The site on this target, a predicted acetyltransferase from Kytococcus (possibly just one domain of it), posed a problem of mixed chemistry. Its strands and adjoining loops set acidic side chains among arginines, a histidine and small hydrophobic patches, so an antibody Fv had to accommodate both signs of charge while covering the nonpolar surface between them. Every structure and outcome described here was calculated, and none was measured in an experiment.

Target sequence: MSEVTIRSNPETSRYEALLDGEVVGLADYRLAGQTMEITHTETDAGHQGQGIAGQVVRTALDDARSKGLSVIPTCPYVENWISEHPDYQDLLAEKR

Starting Fv: VH: QVQLQESGPGLVAPSQSLSITCTVSGFELEYDAVNWVRQPPGKGLEWLGMIAASGKTFYNSALKSRLSISKDNSKSQVFLKMNSLHTDDTARYYCARSWGSTMEYWGQGTTLTVSS VL: DIVLTQSPASLSASVGETVTITCRASGNVKFLLAWYQQKQGKSPQLLVYYTTRLADGVPSRFSGSGSGTQYSLKINSLQPDDFGSYYCQHTTKLPRTFGGGTKLEIK

Structure prediction before any mutation:
Amino acid sequence: MSEVTIRSNPETSRYEALLDGEVVGLADYRLAGQTMEITHTETDAGHQGQGIAGQVVRTALDDARSKGLSVIPTCPYVENWISEHPDYQDLLAEKR
Amino acid sequence: QVQLQESGPGLVAPSQSLSITCTVSGFELEYDAVNWVRQPPGKGLEWLGMIAASGKTFYNSALKSRLSISKDNSKSQVFLKMNSLHTDDTARYYCARSWGSTMEYWGQGTTLTVSS
Amino acid sequence: DIVLTQSPASLSASVGETVTITCRASGNVKFLLAWYQQKQGKSPQLLVYYTTRLADGVPSRFSGSGSGTQYSLKINSLQPDDFGSYYCQHTTKLPRTFGGGTKLEIK
């Protein structure tokens, strides 16, 4: 019931975590060609420490994989998250 | 470098229609949204609407019946059309790129005067 | 539509003073609130997003705060370059709206 759900909001280029219909967390991204750059994450101050940011990031990365996108984690939180989750490191954009 | 530049007719008579063009460079319209904002002389900012990367449009509820936003991705142009102009539509009109929650890059604006 | 009410509408202050501008929303905007600065004759520029985050190049003497329906922009130690108009904006839902503005003038 009071469970966080994650949705894609392509009109504003972000993934959003929702609790009772209200945004409590997000990840901003920018698409360019076959690459998703994840530029910023934010969690509502009243909801920190509940794993919301990690859930948003996981969902964004899973969605990128399903769409055949590579990822550039310019957000420090996302970069660190990926460094701690080896199964997601294959998404990292190769050097050009 | 991201740049946006508005161009429009400058002076238009009441009851006629307006078309303003926003020409962009430094980014692709397929990936970023563009907003229209106006500012009457000596007054505040009013959001008019947005065209998303997908081409979907969203409008200020009070003006929706008179506004149309479109774009041509290949020409890097966004268009604002407003019908049934009033003298109250006199303002400086801006286009601005948004991405996520913010309008980071703004054009210099173009002034529209609606007068007989 | 969410209506943003700024106060004060205008404010006079001296260089070196600290000022606070407020923005009250007619509905809960959560943390999705931004502040813009507009100097005389110029386009608006982003100062603060997500309530507290400073845009690139914005000095640390600017700070944003708030939650729910009440938000503030604080400017410590005013500089000559800070005089102009300030607008809040929400991005919680569409349509997006701006506050009515606060004009900050040198005393």

Residues were numbered sequentially along each chain, with no antibody numbering scheme. In the starting model, the heavy chain met the target around Glu11, Arg14 and the stretch from Tyr29 to Gly33. The light chain lay across target Glu22 to Asp28 and reached His40, Glu42 and Asp44. Each trial made one change to the reference, the highest-ranked design up to that point, which was initially the starting Fv.

Trial 1 made the change heavy D32Y, and predicted affinity decreased sharply. Heavy Asp32, in CDR-H1, had formed a salt bridge with target Arg30. The tyrosine variant could not be placed on the target with confidence, so its contacts were unknown. Loss of the negative charge and the bulk of the ring were both plausible causes.

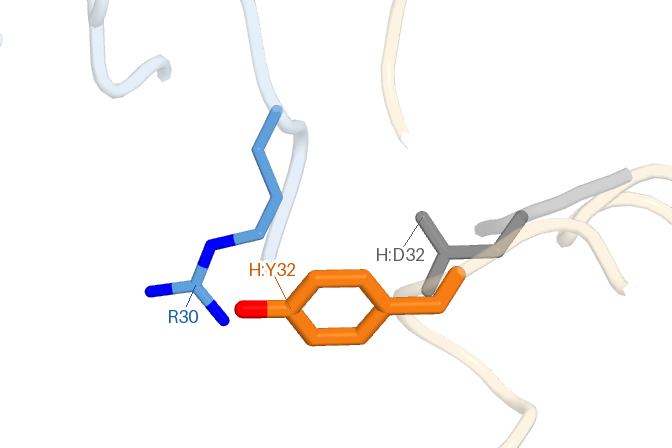
Heavy D32Y is shown beside target Arg30, with the old side chain gray, the new one orange and target residues blue, as in all the close-ups. Here and below, any dashes link polar atoms that lie close in one sampled model; some don't hold up in repeat predictions, and the text doesn't count them.

In trial 2, heavy Y31R ranked lower. Heavy Tyr31, also in CDR-H1, had rested against target Leu31 and Ala32 and hydrogen-bonded to the backbone of target Gly33. No reliable binding geometry emerged for the variant. Arginine presumably suited this nonpolar patch poorly, and it would also have added positive charge near target Arg30.

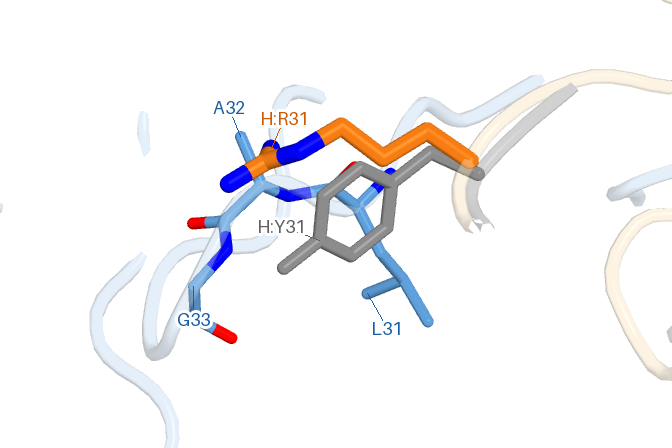
Heavy Y31R is laid onto the reference pose, with target Leu31, Ala32 and Gly33.

Light Y50R, in trial 3, was strongly disfavored by the calculation. From CDR-L2, light Tyr50 had covered target Leu26, Asp28 and His40 while donating a hydrogen bond to that aspartate. Arginine might in principle have paired with the acid, but the modelled complex became uncertain. This suggested that the spot needed a flat ring with a polar tip more than a complementary charge.

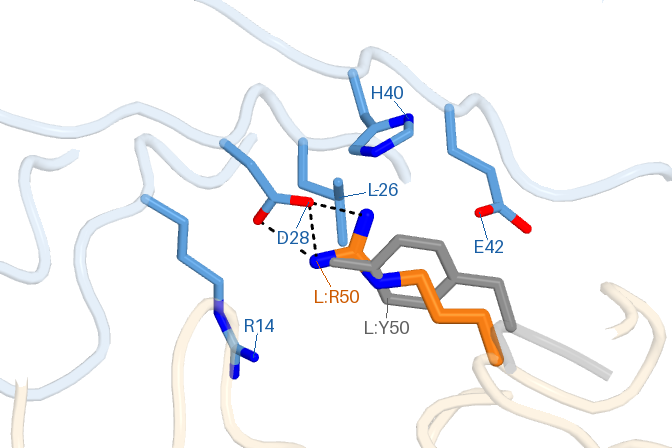
Light Y50R is shown with target Arg14, Leu26, Asp28, His40 and Glu42.

Trial 4 tested heavy D32S, which underperformed badly in silico. The salt bridge to target Arg30 was again removed, and again the model gave no dependable placement. Since a small polar residue fared as poorly as a large aromatic one, the missing carboxylate became a likelier explanation than crowding.

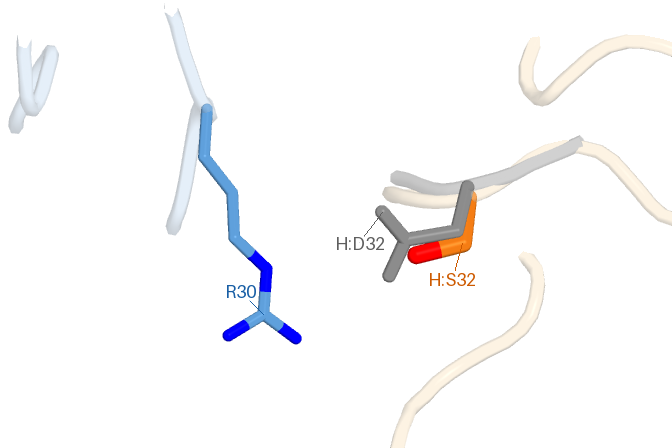
Heavy D32S is overlaid on the reference pose next to target Arg30.

With light K30S in trial 5, predicted affinity increased. Light Lys30, in CDR-L1, had lain along target Glu22 and formed a salt bridge with it. Serine engaged the same glutamate through a hydrogen bond and also made contact with target Val23. An exposed salt bridge through a flexible lysine often yields little net energy, and the short side chain may have fitted more closely against the strand. This variant became the reference.

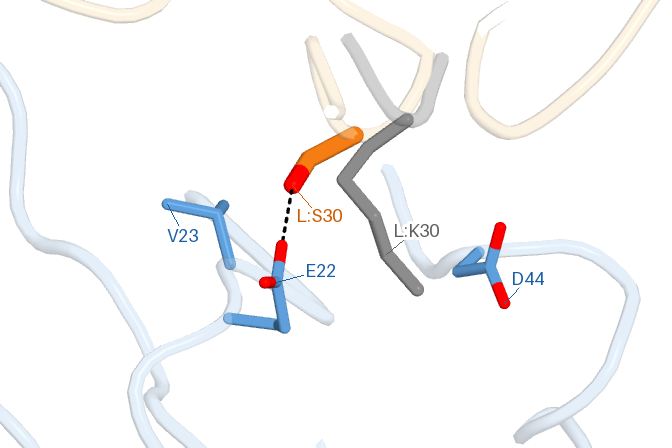
Light K30S is shown with target Glu22, Val23 and Asp44.

Trial 6 introduced light L32D, and predicted affinity was much lower. Light Leu32, in CDR-L1, had made a hydrophobic contact with target Val23, whereas the variant's position on the target was unresolved. A carboxylate is costly to strip of water, and a valine could offer it nothing in return, which probably contributed to the drop.

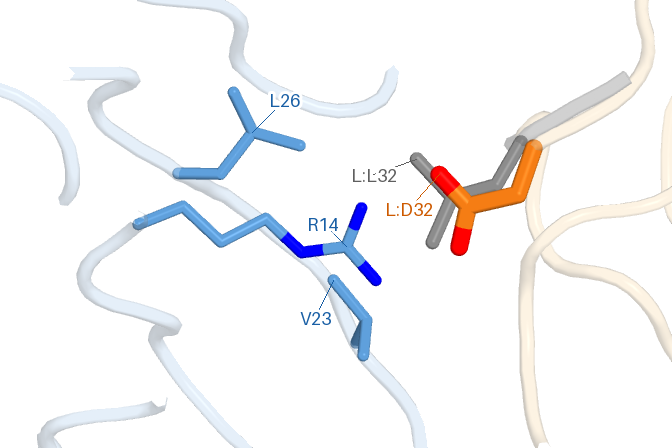
Light L32D is superimposed on the reference pose, with target Arg14, Val23 and Leu26.

Trial 7 returned to heavy D32Y, now alongside light Ser30, and the design ranked far lower than the reference. As before, the salt bridge to target Arg30 was given up and no trustworthy pose resulted. The improvement in the light chain evidently did not make the heavy-chain aspartate dispensable.

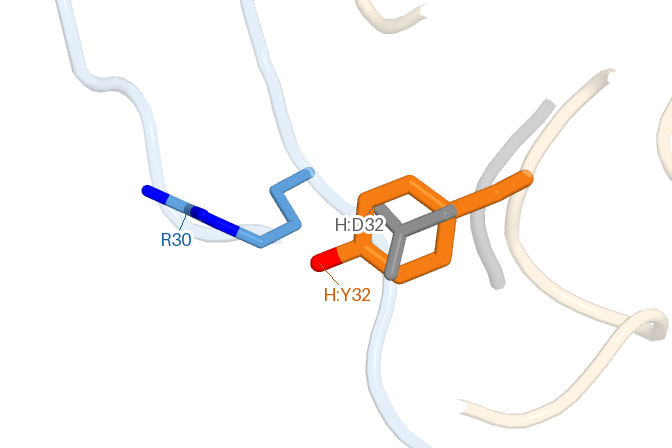
Heavy D32Y is shown with target Arg30.

In trial 8, light S30T left predicted affinity essentially unchanged. Serine had hydrogen-bonded to target Glu22 and touched Val23. Threonine instead leaned on the glutamate and hydrogen-bonded to the valine's backbone. Either short hydroxyl side chain seemed able to find a partner on this strand, and the reference kept its serine.

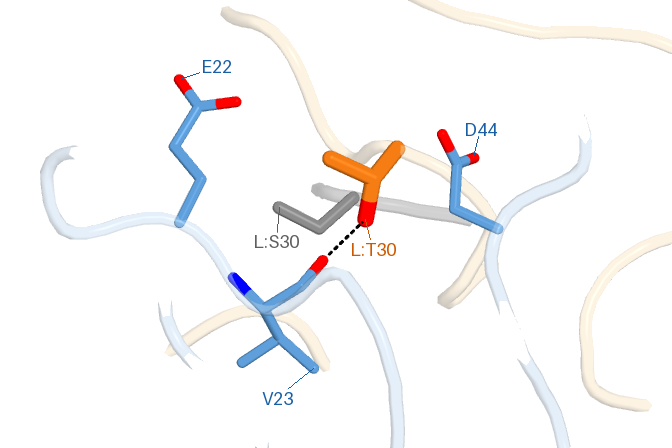
Light S30T is shown with target Glu22, Val23 and Asp44.

Heavy A52V, the change in trial 9, ranked about level with the reference. Heavy Ala52, in CDR-H2, had only grazed target Glu11, and valine made fuller contact with it. Extra nonpolar surface against a charged loop residue apparently brought little benefit, so alanine was retained.

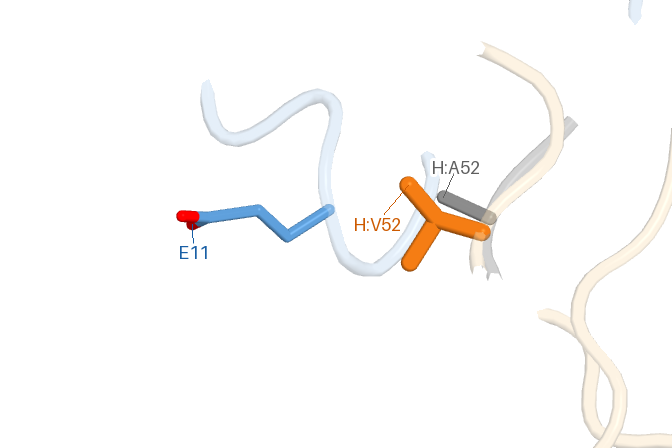
Heavy A52V is shown beside target Glu11.

Trial 10 tried light L32W, and the calculation disfavored it by a wide margin. The leucine's contact with target Val23 gave way to a complex too uncertain to interpret. Tryptophan was hydrophobic but may have been too large for the space. Taken with the aspartate result, this pointed to a requirement for moderate size as well as nonpolar character.

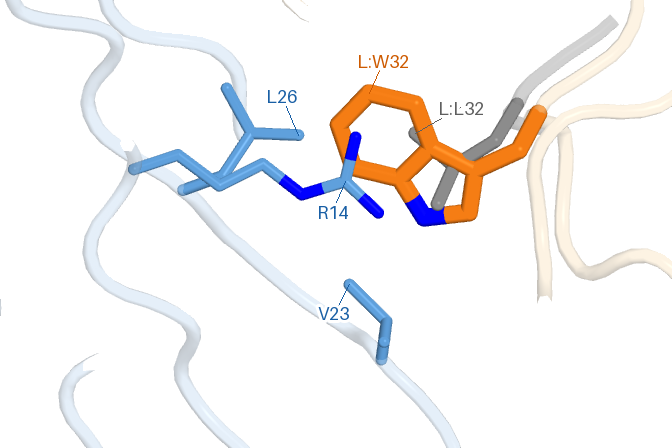
Light L32W is laid onto the reference pose, with target Arg14, Val23 and Leu26.

Trial 11 repeated heavy D32S on the reference carrying light Ser30, and predicted affinity decreased steeply. Serine could not reproduce the charge pairing with target Arg30, and the pose was once more in doubt. Both replacements had now been heavily penalized in both backgrounds, supporting the view that this salt bridge anchored the heavy chain.

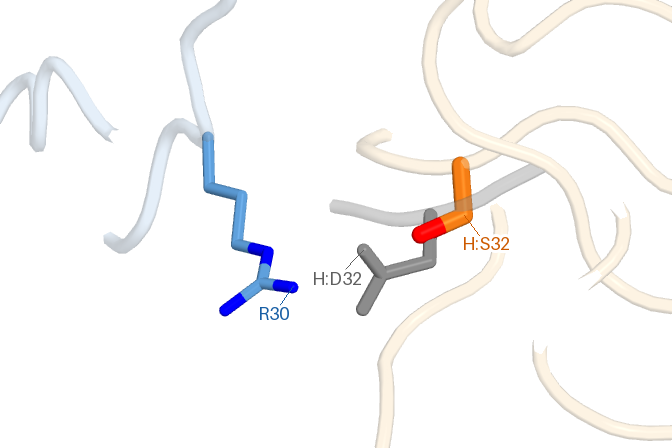
Heavy D32S is shown next to target Arg30.

Heavy G100H, in trial 12, outperformed the reference in silico. Heavy Gly100, in CDR-H3, had been in only marginal contact with target Thr12 and Asp28. Histidine hydrogen-bonded to target Asp28 and settled against both that residue and target His40. The ring appeared to fill space that glycine had left empty while giving the acid a polar partner. The change was carried forward with light K30S.

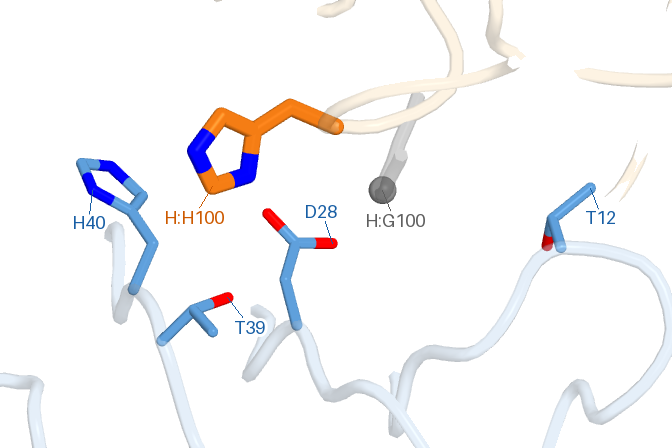
Heavy G100H is shown with target Thr12, Asp28, Thr39 and His40.

Trial 13 made the change heavy K56S, with no appreciable shift in predicted affinity. In the reference, heavy Lys56 of CDR-H2 had lain against target Glu11 and formed a salt bridge with it, whereas serine held no persistent contact with the target. This ion pair therefore seemed to contribute little, perhaps because water competed well for charges on a loop. The lysine stayed in the reference.

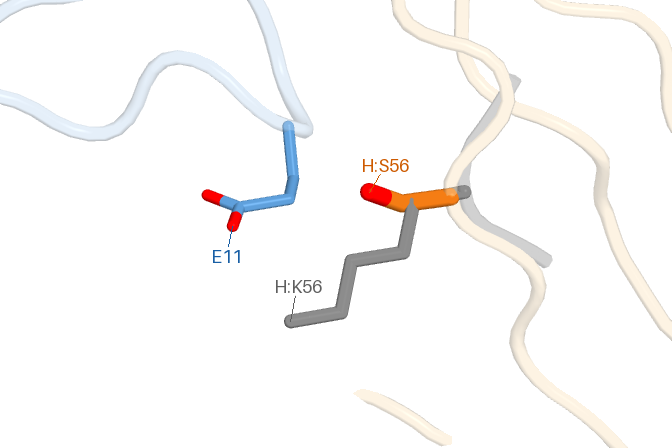
Heavy K56S is shown beside target Glu11.

For heavy Y31I, in trial 14, predicted affinity was higher. The tyrosine had contacted target Leu31, Ala32 and Gly33, with a hydrogen bond to the glycine's backbone. Isoleucine gave up that bond, kept the contacts with target Leu31 and Ala32, and added one with target Arg30. Together with the earlier decline for arginine, this suggested that a snug nonpolar fit mattered more here than hydrogen bonding. The variant became the new reference.

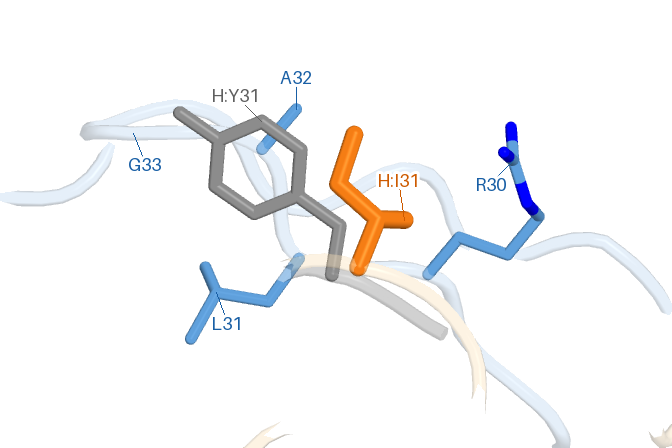
Heavy Y31I is shown with target Arg30, Leu31, Ala32 and Gly33.

In trial 15, light T91L was neither favored nor disfavored by the calculation. This CDR-L3 position hydrogen-bonded to target Arg14 through its own backbone, which leucine did just as threonine had. Elsewhere, light Leu94 gained contact with target Thr12, while light Ser30 traded its hydrogen bond to target Glu22 and its packing against Val23 for a hydrogen bond to that valine's backbone. These shifts brought no net advantage, and the change was not kept.

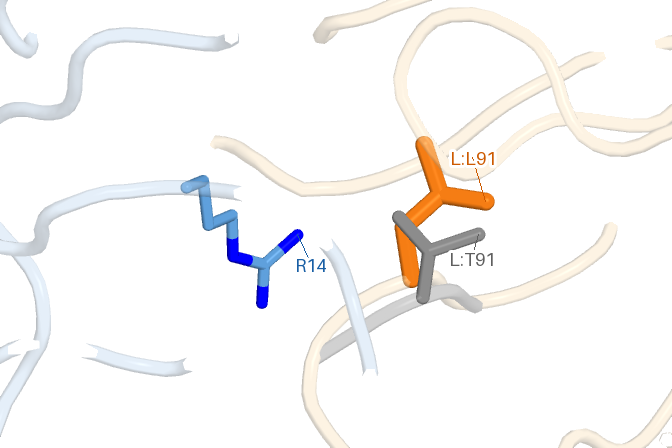
Light T91L is shown with target Arg14.

The best design overall was the one from trial 14, combining light K30S, heavy G100H and heavy Y31I. It ranked far higher than the starting Fv, and its interface was predicted with confidence.

Final Fv: VH: QVQLQESGPGLVAPSQSLSITCTVSGFELEIDAVNWVRQPPGKGLEWLGMIAASGKTFYNSALKSRLSISKDNSKSQVFLKMNSLHTDDTARYYCARSWHSTMEYWGQGTTLTVSS VL: DIVLTQSPASLSASVGETVTITCRASGNVSFLLAWYQQKQGKSPQLLVYYTTRLADGVPSRFSGSGSGTQYSLKINSLQPDDFGSYYCQHTTKLPRTFGGGTKLEIK

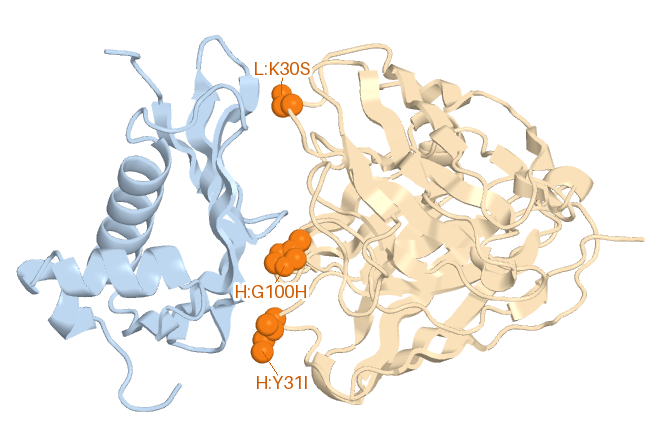
The whole final complex is shown with the target pale blue, the binder pale orange and the side chains that differ from the start as orange spheres.

Overall, the predictions favored an interface built on an acid at heavy 32 facing target Arg30, a tyrosine at light 50 spanning target Leu26, Asp28 and His40, and a medium-sized aliphatic residue at light 32 against target Val23. Around these, they preferred a branched hydrophobe at heavy 31 over target Leu31 and Ala32, a histidine at heavy 100 reaching target Asp28 and His40, and a short hydroxyl side chain at light 30 beside target Glu22. Light Phe31 lay broadly across the target strands, light Arg53 paired with target Glu42 and heavy Ser101 hydrogen-bonded to target Arg14, but none was varied, so their importance remained untested. Heavy 52, heavy 56 and light 91 each tolerated the substitution tried.

The calculations argued against removing the charge at heavy 32, placing arginine at heavy 31 or light 50, and putting an acid or a bulky ring at light 32. They also gave little reason to chase every target acid with a positive charge, since the salt bridges to target Glu11 and Glu22 could be surrendered at no predicted cost.